# Fitting an antibody to a helix and strand on a Demequina OsmC family peroxiredoxin

This site on an OsmC family peroxiredoxin from Demequina posed a mixed chemical problem. A helix and a neighbouring strand presented nonpolar patches among many charged side chains, so a binder had to cover greasy surface without leaving buried polar groups unpaired.

Target sequence: MITSKATTRWQGGLSDGKGLTSLGSGTAEVPVDWRQRSTGEGTSSTPEELLAAAHSACFAMALSNALEQNGTPPLEMRTDARVQFVPGEGITWSMLTVHAHVPGLDPIEFGRIAEDAKDNCPMSKALGAIDVSLESATLQQ

Starting antibody Fv: VH: QVQLVQSGAEVKKPGASVKVSCKAFGYTSTDDLVHWVRQAPGQGLEWVGWIDMNSGQTNYAQKFQGRVTMTRDTSISTAYMELSRLRSDDTAVYYCARGHVVNLEREIWGQGTMVTVSS VL: DIQMTQSPSSVSASVGDRVTIACRASESISKYLNWYQQRPGKAPQLLIYAASKLRSGVPSRFSGSGSGTDFTLTINSLQPEDFATYYCQQDYTGPLTFGGGTKLEIK

Folding the sequences together gives this model.
Amino acid sequence: MITSKATTRWQGGLSDGKGLTSLGSGTAEVPVDWRQRSTGEGTSSTPEELLAAAHSACFAMALSNALEQNGTPPLEMRTDARVQFVPGEGITWSMLTVHAHVPGLDPIEFGRIAEDAKDNCPMSKALGAIDVSLESATLQQ
Amino acid sequence: QVQLVQSGAEVKKPGASVKVSCKAFGYTSTDDLVHWVRQAPGQGLEWVGWIDMNSGQTNYAQKFQGRVTMTRDTSISTAYMELSRLRSDDTAVYYCARGHVVNLEREIWGQGTMVTVSS
Amino acid sequence: DIQMTQSPSSVSASVGDRVTIACRASESISKYLNWYQQRPGKAPQLLIYAASKLRSGVPSRFSGSGSGTDFTLTINSLQPEDFATYYCQQDYTGPLTFGGGTKLEIK
């Protein structure tokens, strides 16, 4: 059983305040604020960007394992996640993509394995209340 | 609006070859697969093969292996299917369909190309 | 190769009826089953993918279900524009294969 921790220090009200989110490992600290979250303007991060980071990392691990179990381990992979926030509605979807170098695998086979990995990824299961999709799965030549 | 436009109808004699083109207009991705599917008059759909627009990799149904060649030109967003040593039972409408392996929301089909093989 | 068997081969129904079309795969294809509609003289069009995911713009009266080997397409409250031939198709493994089709005729 493994527990991971993060802490956010926040000053001020929502619209004019700011926060700093620290990972318990000490590997990152990221500023957050409402202006970035609600408008996309600025240089700070958002809860949705942190969720996208978690989802892309989880997906990469799940897919790497699925490819290994298929007998076709990846040489390299890059995953992306895009998470939508609509003020007043919440987080509405997370959209994954992947590009990987996997010798011996054709694009249809890769797509099937990637789709199954998206469904089986623990982060995807945790996000059961929103739409989770895989928009692109491509192989490097 | 993404649209696939196929080349015009062909009439061929047995033993000849035919090359059908499938050009995409609008926004497209080189990450797409293009499938070729044929339909003989009054018959169902039969998959011929696919080509990966990015890599040029192909996969053909066993029935067509050795007689079909699929190619593409990414600079003009066009896929081609060439079928050689034509027989009368190759008479069919040949369709192209383009989309991504996991994102089928934007799969689109060409209008079809009638290929008639008669002596 | 995975054979796809559709039933029935044709069906005649009235506007407002509920129609169910079955598709059986010769071996498990998990959820990797697509449904296509083809109107006379037109190219096929994708309705449903991954057994149950309705493509954007397809009326909600269409639905798909099933996994493994047995799949169904259901049309609730049949409309005149639903007159067409319907094909199932697996994209689980190559070669990709279609069912034989089901012709839906409106009385």
């Amino acid at each position: 059983m493994i527990t991971s921790k993060a802490t956010t220090r926040w000053q001020g009200g929502l619209s004019d305040g700011k926060g700093l989110t620290s990972l318990g490992s000490g590997t990152a600290e990221v500023p957050v604020d409402w202006r970035q979250r609600s408008t996309g303007e600025g240089t700070s991060s958002t809860p949705e960007e942190l969720l996208a980071a978690a989802h892309s990392a989880c997906f990469a691990m799940a897919l790497s394992n699925a490819l290994e179990q298929n007998g076709t381990p990846p040489l390299e992979m890059r995953t992306d996640a895009r998470v939508q926030f609509v003020p007043g509605e919440g987080i509405t979807w997370s959209m994954l993509t992947v590009h990987a170098h996997v010798p011996g695998l054709d694009p249809i086979e890769f797509g099937r394995i990637a789709e199954d990995a998206k469904d089986n990824c623990p982060m995807s299961k945790a996000l059961g209340a929103i739409d989770v999709s895989l928009e692109s799965a491509t192989l490097q030549q | 609006q993404v649209q696939l436009v196929q080349s015009g109808a062909e009439v061929k004699k047995p033993g000849a070859s035919v090359k059908v083109s499938c050009k995409a207009f609008g926004y497209t991705s080189t990450d797409d697969l293009v499938h070729w599917v044929r339909q003989a008059p009054g018959q169902g759909l039969e998959w011929v093969g696919w080509i990966d627009m990015n890599s040029g990799q192909t996969n053909y149904a066993q029935k067509f292996q050795g007689r079909v060649t699929m190619t593409r030109d990414t600079s003009i967003s066009t896929a081609y299917m060439e079928l050689s040593r034509l027989r009368s039972d190759d008479t069919a409408v040949y369709y192209c369909a383009r989309g991504h392996v996991v994102n089928l929301e934007r799969e689109i089909w060409g209008q079809g190309t009638m290929v008639t093989v008669s002596s | 190769d995975i054979q796809m068997t559709q039933s029935p081969s044709s069906v005649s129904a009235s506007v407002g009826d509920r129609v169910t079309i079955a598709c059986r795969a010769s071996e498990s294809i998990s959820k990797y089953l697509n449904w296509y509609q083809q109107r006379p003289g037109k190219a096929p069009q994708l309705l449903i993918y991954a057994a149950s995911k309705l493509r954007s713009g397809v009326p909600s009266r269409f639905s798909g279900s099933g996994s493994g080997t047995d799949f169904t397409l259901t049309i609730n409250s049949l409309q005149p524009e639903d007159f067409a031939t319907y094909y199932c198709q697996q994209d689980y493994t190559g070669p990709l294969t279609f069912g034989g089709g089901t012709k839906l005729e409106i009385k």

All structures and binding effects here came from computation, not measurement. HC and LC mark the antibody's heavy and light chains, each numbered sequentially rather than by an antibody scheme. Each design was compared with the baseline, the best design up to that point.

## 1. HC N to H at position 103

With N to H at HC position 103, predicted binding weakened. This CDR-H3 asparagine had hydrogen-bonded to target E135 and rested against it. The mutant could not be placed reliably, but a bulkier ring may have been unable to reproduce the amide's bonding geometry.

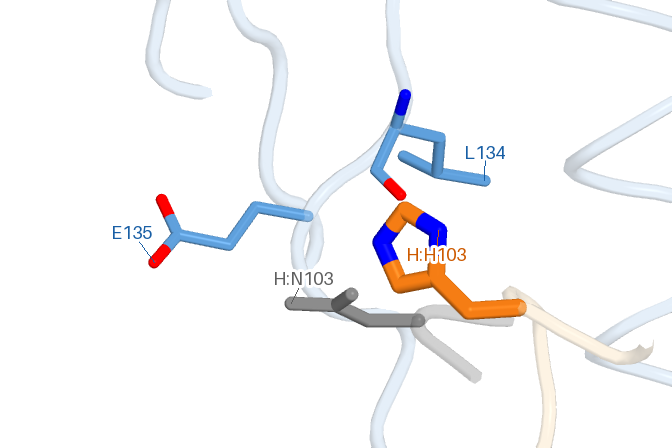
HC N to H at position 103 beside target L134 and E135, with the old side chain gray, the new one orange and target residues blue. These views use one predicted model apiece and draw its polar contacts as dashes; the description keeps to bonds found in a majority of the models.

## 2. HC S to K at position 55

Flagging S to K at HC position 55: probably looser than the baseline, by prediction. The small CDR-H2 serine had sat against Q141, the target's last residue. A long, charged lysine may have fitted poorly there, though no dependable structure emerged to show it.

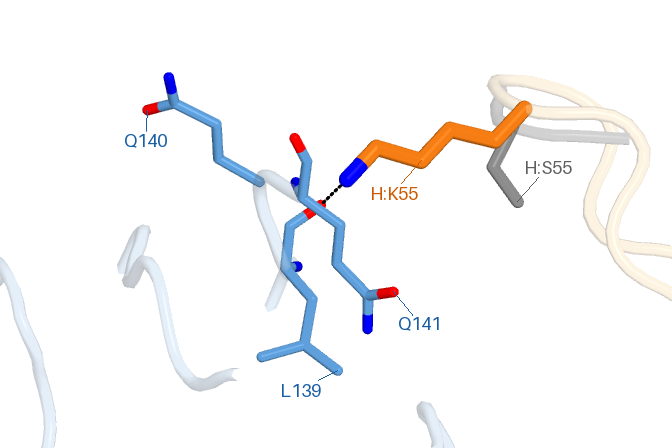
HC S to K at position 55, with target L139, Q140 and Q141.

## 3. HC V to E at position 102

Following V to E at HC position 102, the antibody was expected to bind less tightly. This CDR-H3 valine had spanned helix and strand, touching target G111, L134, S136 and A137. Glutamate's placement was uncertain, but pulling a charge out of water into that snug spot would plausibly be costly.

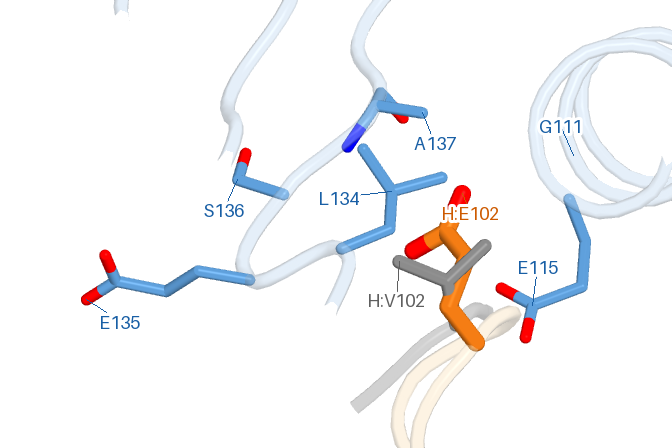
HC V to E at position 102, with target G111, E115 and L134 through A137.

## 4. HC N to M at position 103

Against the baseline, N to M at HC position 103 lowered computed affinity. The model gave no trustworthy arrangement for the mutant. Methionine's side chain cannot donate a hydrogen bond, so losing the link to target E135 was a reasonable explanation.

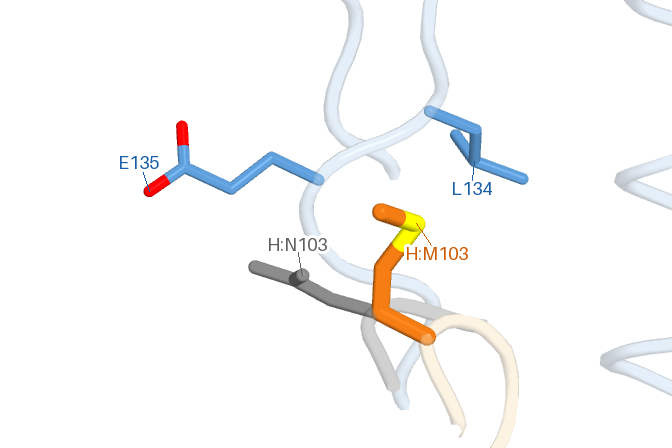
HC N to M at position 103, with target L134 and E135.

## 5. HC D to G at position 31

D to G at HC position 31 was worth a look, because it impaired predicted binding. The CDR-H1 aspartate had leaned on target T138 in the strand. Glycine removed that side chain and may have loosened the loop, although the mutant's contacts remained unresolved.

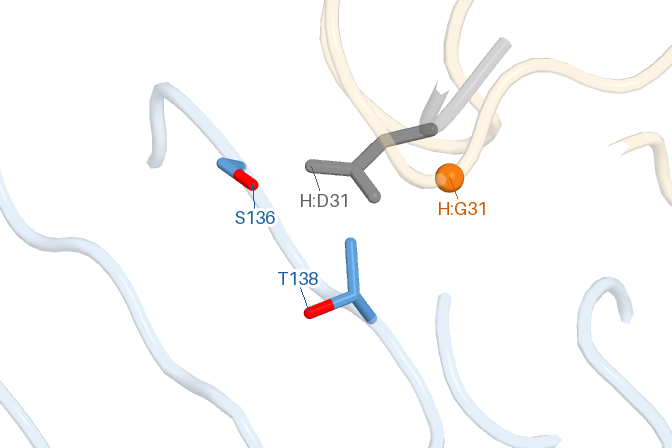
HC D to G at position 31, with target S136 and T138.

## 6. HC N to T at position 103

With N to T at HC position 103, modelled binding weakened. Threonine can hydrogen-bond, but it is shorter than asparagine and branches near the backbone. No reliable pose was available, so a failure to reach target E135 was only an inference.

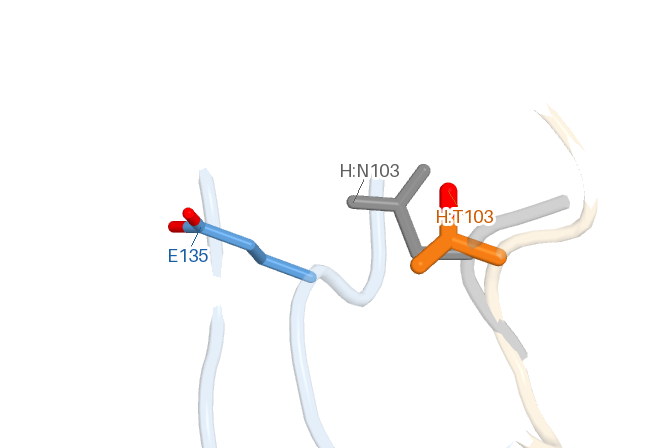
HC N to T at position 103, with target E135.

## 7. HC N to A at position 103

Flagging N to A at HC position 103: predicted to be looser than the baseline. Again the mutant's placement was unclear. Larger, smaller, polar and nonpolar replacements had now all fallen short, suggesting that target E135 suited asparagine's particular combination of reach and hydrogen bonding.

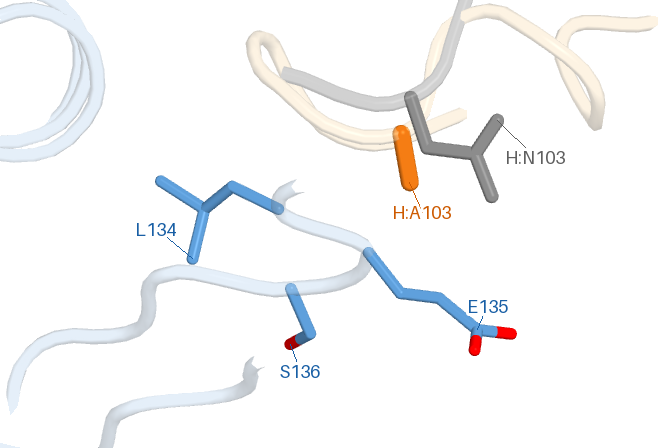
HC N to A at position 103, with target L134, E135 and S136.

## 8. HC W to V at position 50

Following W to V at HC position 50, the antibody was expected to bind about as tightly as the baseline. The CDR-H2 tryptophan had covered target P107 and I108, whereas valine only grazed I108. HC L33 also lost its contact with I108, while HC V101 gained one with target G111, perhaps compensating. The starting sequence remained the baseline.

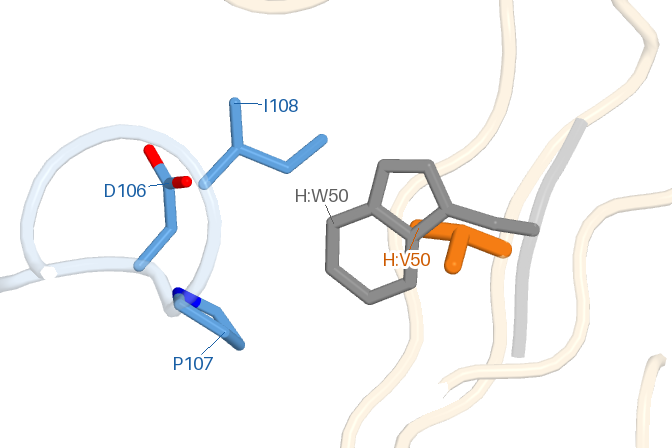
HC W to V at position 50, with target D106, P107 and I108.

## 9. LC G to S at position 94

Relative to the baseline, G to S at LC position 94 raised predicted affinity. The CDR-L3 glycine had made no steady target contact, and serine merely brushed target I108. Elsewhere, HC H100 gained packing on target A137, HC V102 reached target E115, and LC D91 formed a salt bridge with target R112. Serine restricts the backbone more than glycine and may have settled the loop. The mutation was carried forward.

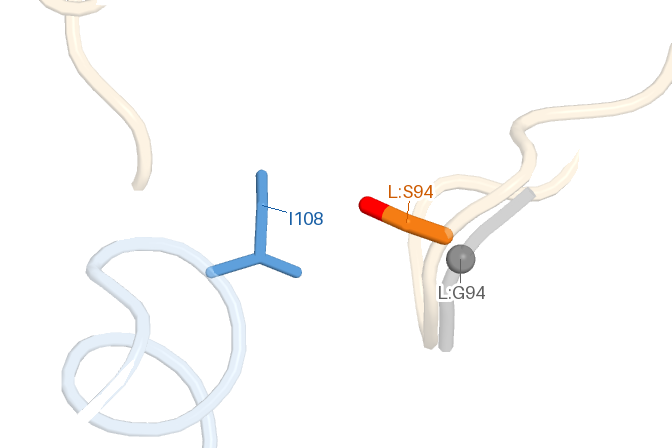
LC G to S at position 94, with target I108.

## 10. LC P to N at position 95

P to N at LC position 95 deserved a look, because it greatly improved computed binding. Neither residue at this CDR-L3 position touched the target consistently. However, HC D52 and HC V101 now met target P107, and HC Q57 met target D106. Meanwhile, HC V102 left target E115, and LC D91 lost both its salt bridge and a backbone hydrogen bond to target R112.

Releasing proline's backbone constraint may have let the antibody sit better around the start of the helix. This mutation joined LC S94 in the baseline.

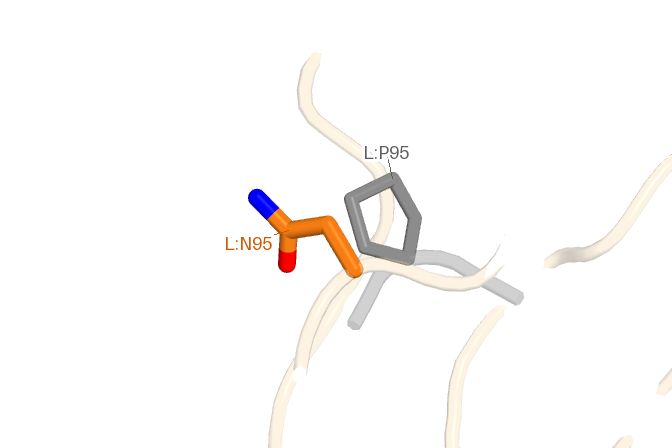
LC P to N at position 95, with no target residue close enough to be drawn.

## 11. HC Q to M at position 57

With Q to M at HC position 57, predicted binding held about steady. Both side chains lay against target D106, suggesting that this CDR-H2 contact depended more on their similar size than on the amide. Glutamine was kept.

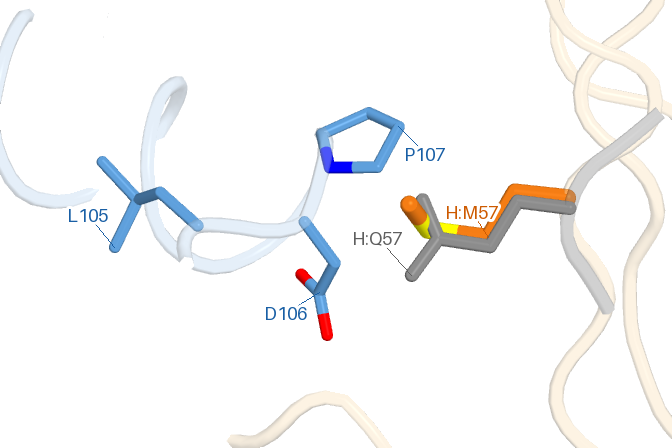
HC Q to M at position 57, with target L105, D106 and P107.

## 12. LC Y to V at position 32

Flagging Y to V at LC position 32: computed to be far looser than the baseline. The CDR-L1 tyrosine had packed along target R112, E115 and D116, hydrogen-bonding to D116 and the backbone of R112. The mutant could not be positioned with confidence, but valine has neither the broad ring nor the hydroxyl, and probably surrendered both roles. Tyrosine stayed.

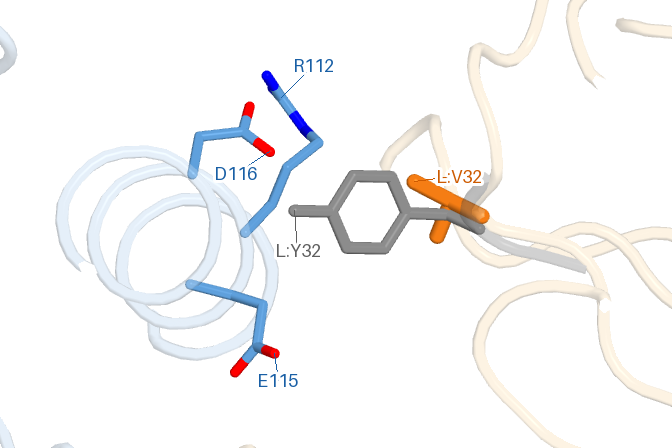
LC Y to V at position 32, laid onto the earlier design's pose, with target R112, E115 and D116.

## 13. HC V to Y at position 101

Following V to Y at HC position 101, the antibody was expected to bind less tightly. The CDR-H3 valine had nestled against target P107 and I108. Tyrosine kept P107, traded I108 for A137, and hydrogen-bonded to the target backbone at A137 and L139. Those bonds apparently did not repay the lost nonpolar contact or the added bulk, so valine was retained.

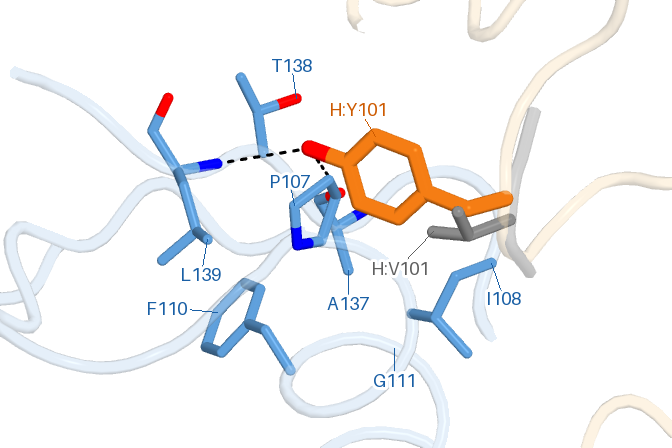
HC V to Y at position 101, with target residues including P107, I108, A137 and L139.

## 14. LC D to Y at position 91

Compared with the baseline, D to Y at LC position 91 raised modelled affinity. Both residues at this CDR-L3 position only skimmed target I108, but HC V101 gained packing on target G111, as did LC K31 on target E115. The aspartate had already lost its salt bridge, so exchanging its charge for a ring may have helped nearby loops settle. Direct contacts did not explain the gain. The mutation was kept.

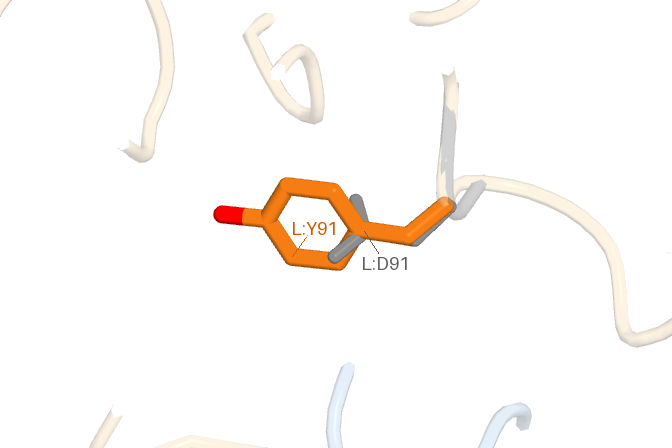
LC D to Y at position 91, with no target residue near enough to be drawn.

## What this target wanted from a binder

Design 14 was the best overall, with far better predicted binding than the start. It combined three LC mutations: D to Y at position 91, G to S at position 94 and P to N at position 95.

Final sequence: VH: QVQLVQSGAEVKKPGASVKVSCKAFGYTSTDDLVHWVRQAPGQGLEWVGWIDMNSGQTNYAQKFQGRVTMTRDTSISTAYMELSRLRSDDTAVYYCARGHVVNLEREIWGQGTMVTVSS VL: DIQMTQSPSSVSASVGDRVTIACRASESISKYLNWYQQRPGKAPQLLIYAASKLRSGVPSRFSGSGSGTDFTLTINSLQPEDFATYYCQQYYTSNLTFGGGTKLEIK

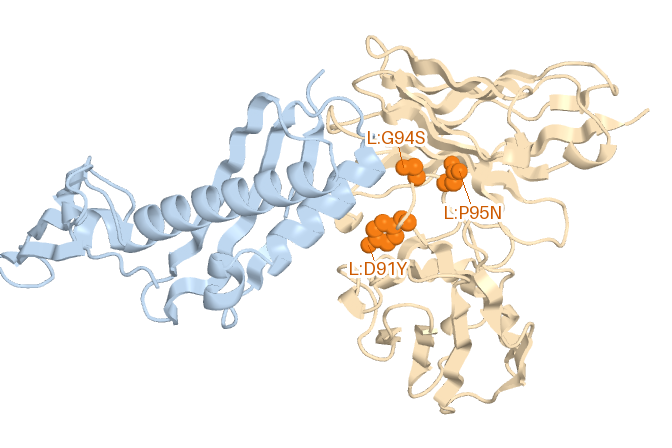
The whole final complex, with the target pale blue, the binder pale orange and side chains that differ from the start as orange spheres.

The predictions favored compact nonpolar side chains in CDR-H3, with HC V101 on target P107, I108 and G111, and HC V102 between helix and strand. Along the strand, they favored HC N103 and HC D31, which in the final model hydrogen-bonded to the target's E135 backbone and to T138, respectively. On the charged stretch of helix, they strongly favored LC Y32, with its ring and hydroxyl, over valine. HC H100 bonded to the target's A137 backbone and LC K31 paired with target E115 and D119, but neither was varied.

In CDR-L3, the predictions preferred Y91, S94 and N95, apparently largely for indirect effects, although S94 ended up hydrogen-bonded to target D106. HC position 50 tolerated valine, and HC position 57 methionine. The changes they argued against were shrinking LC Y32, replacing HC N103, and introducing glycine at HC 31, lysine at HC 55, a bulky ring at HC 101 or an acid at HC 102.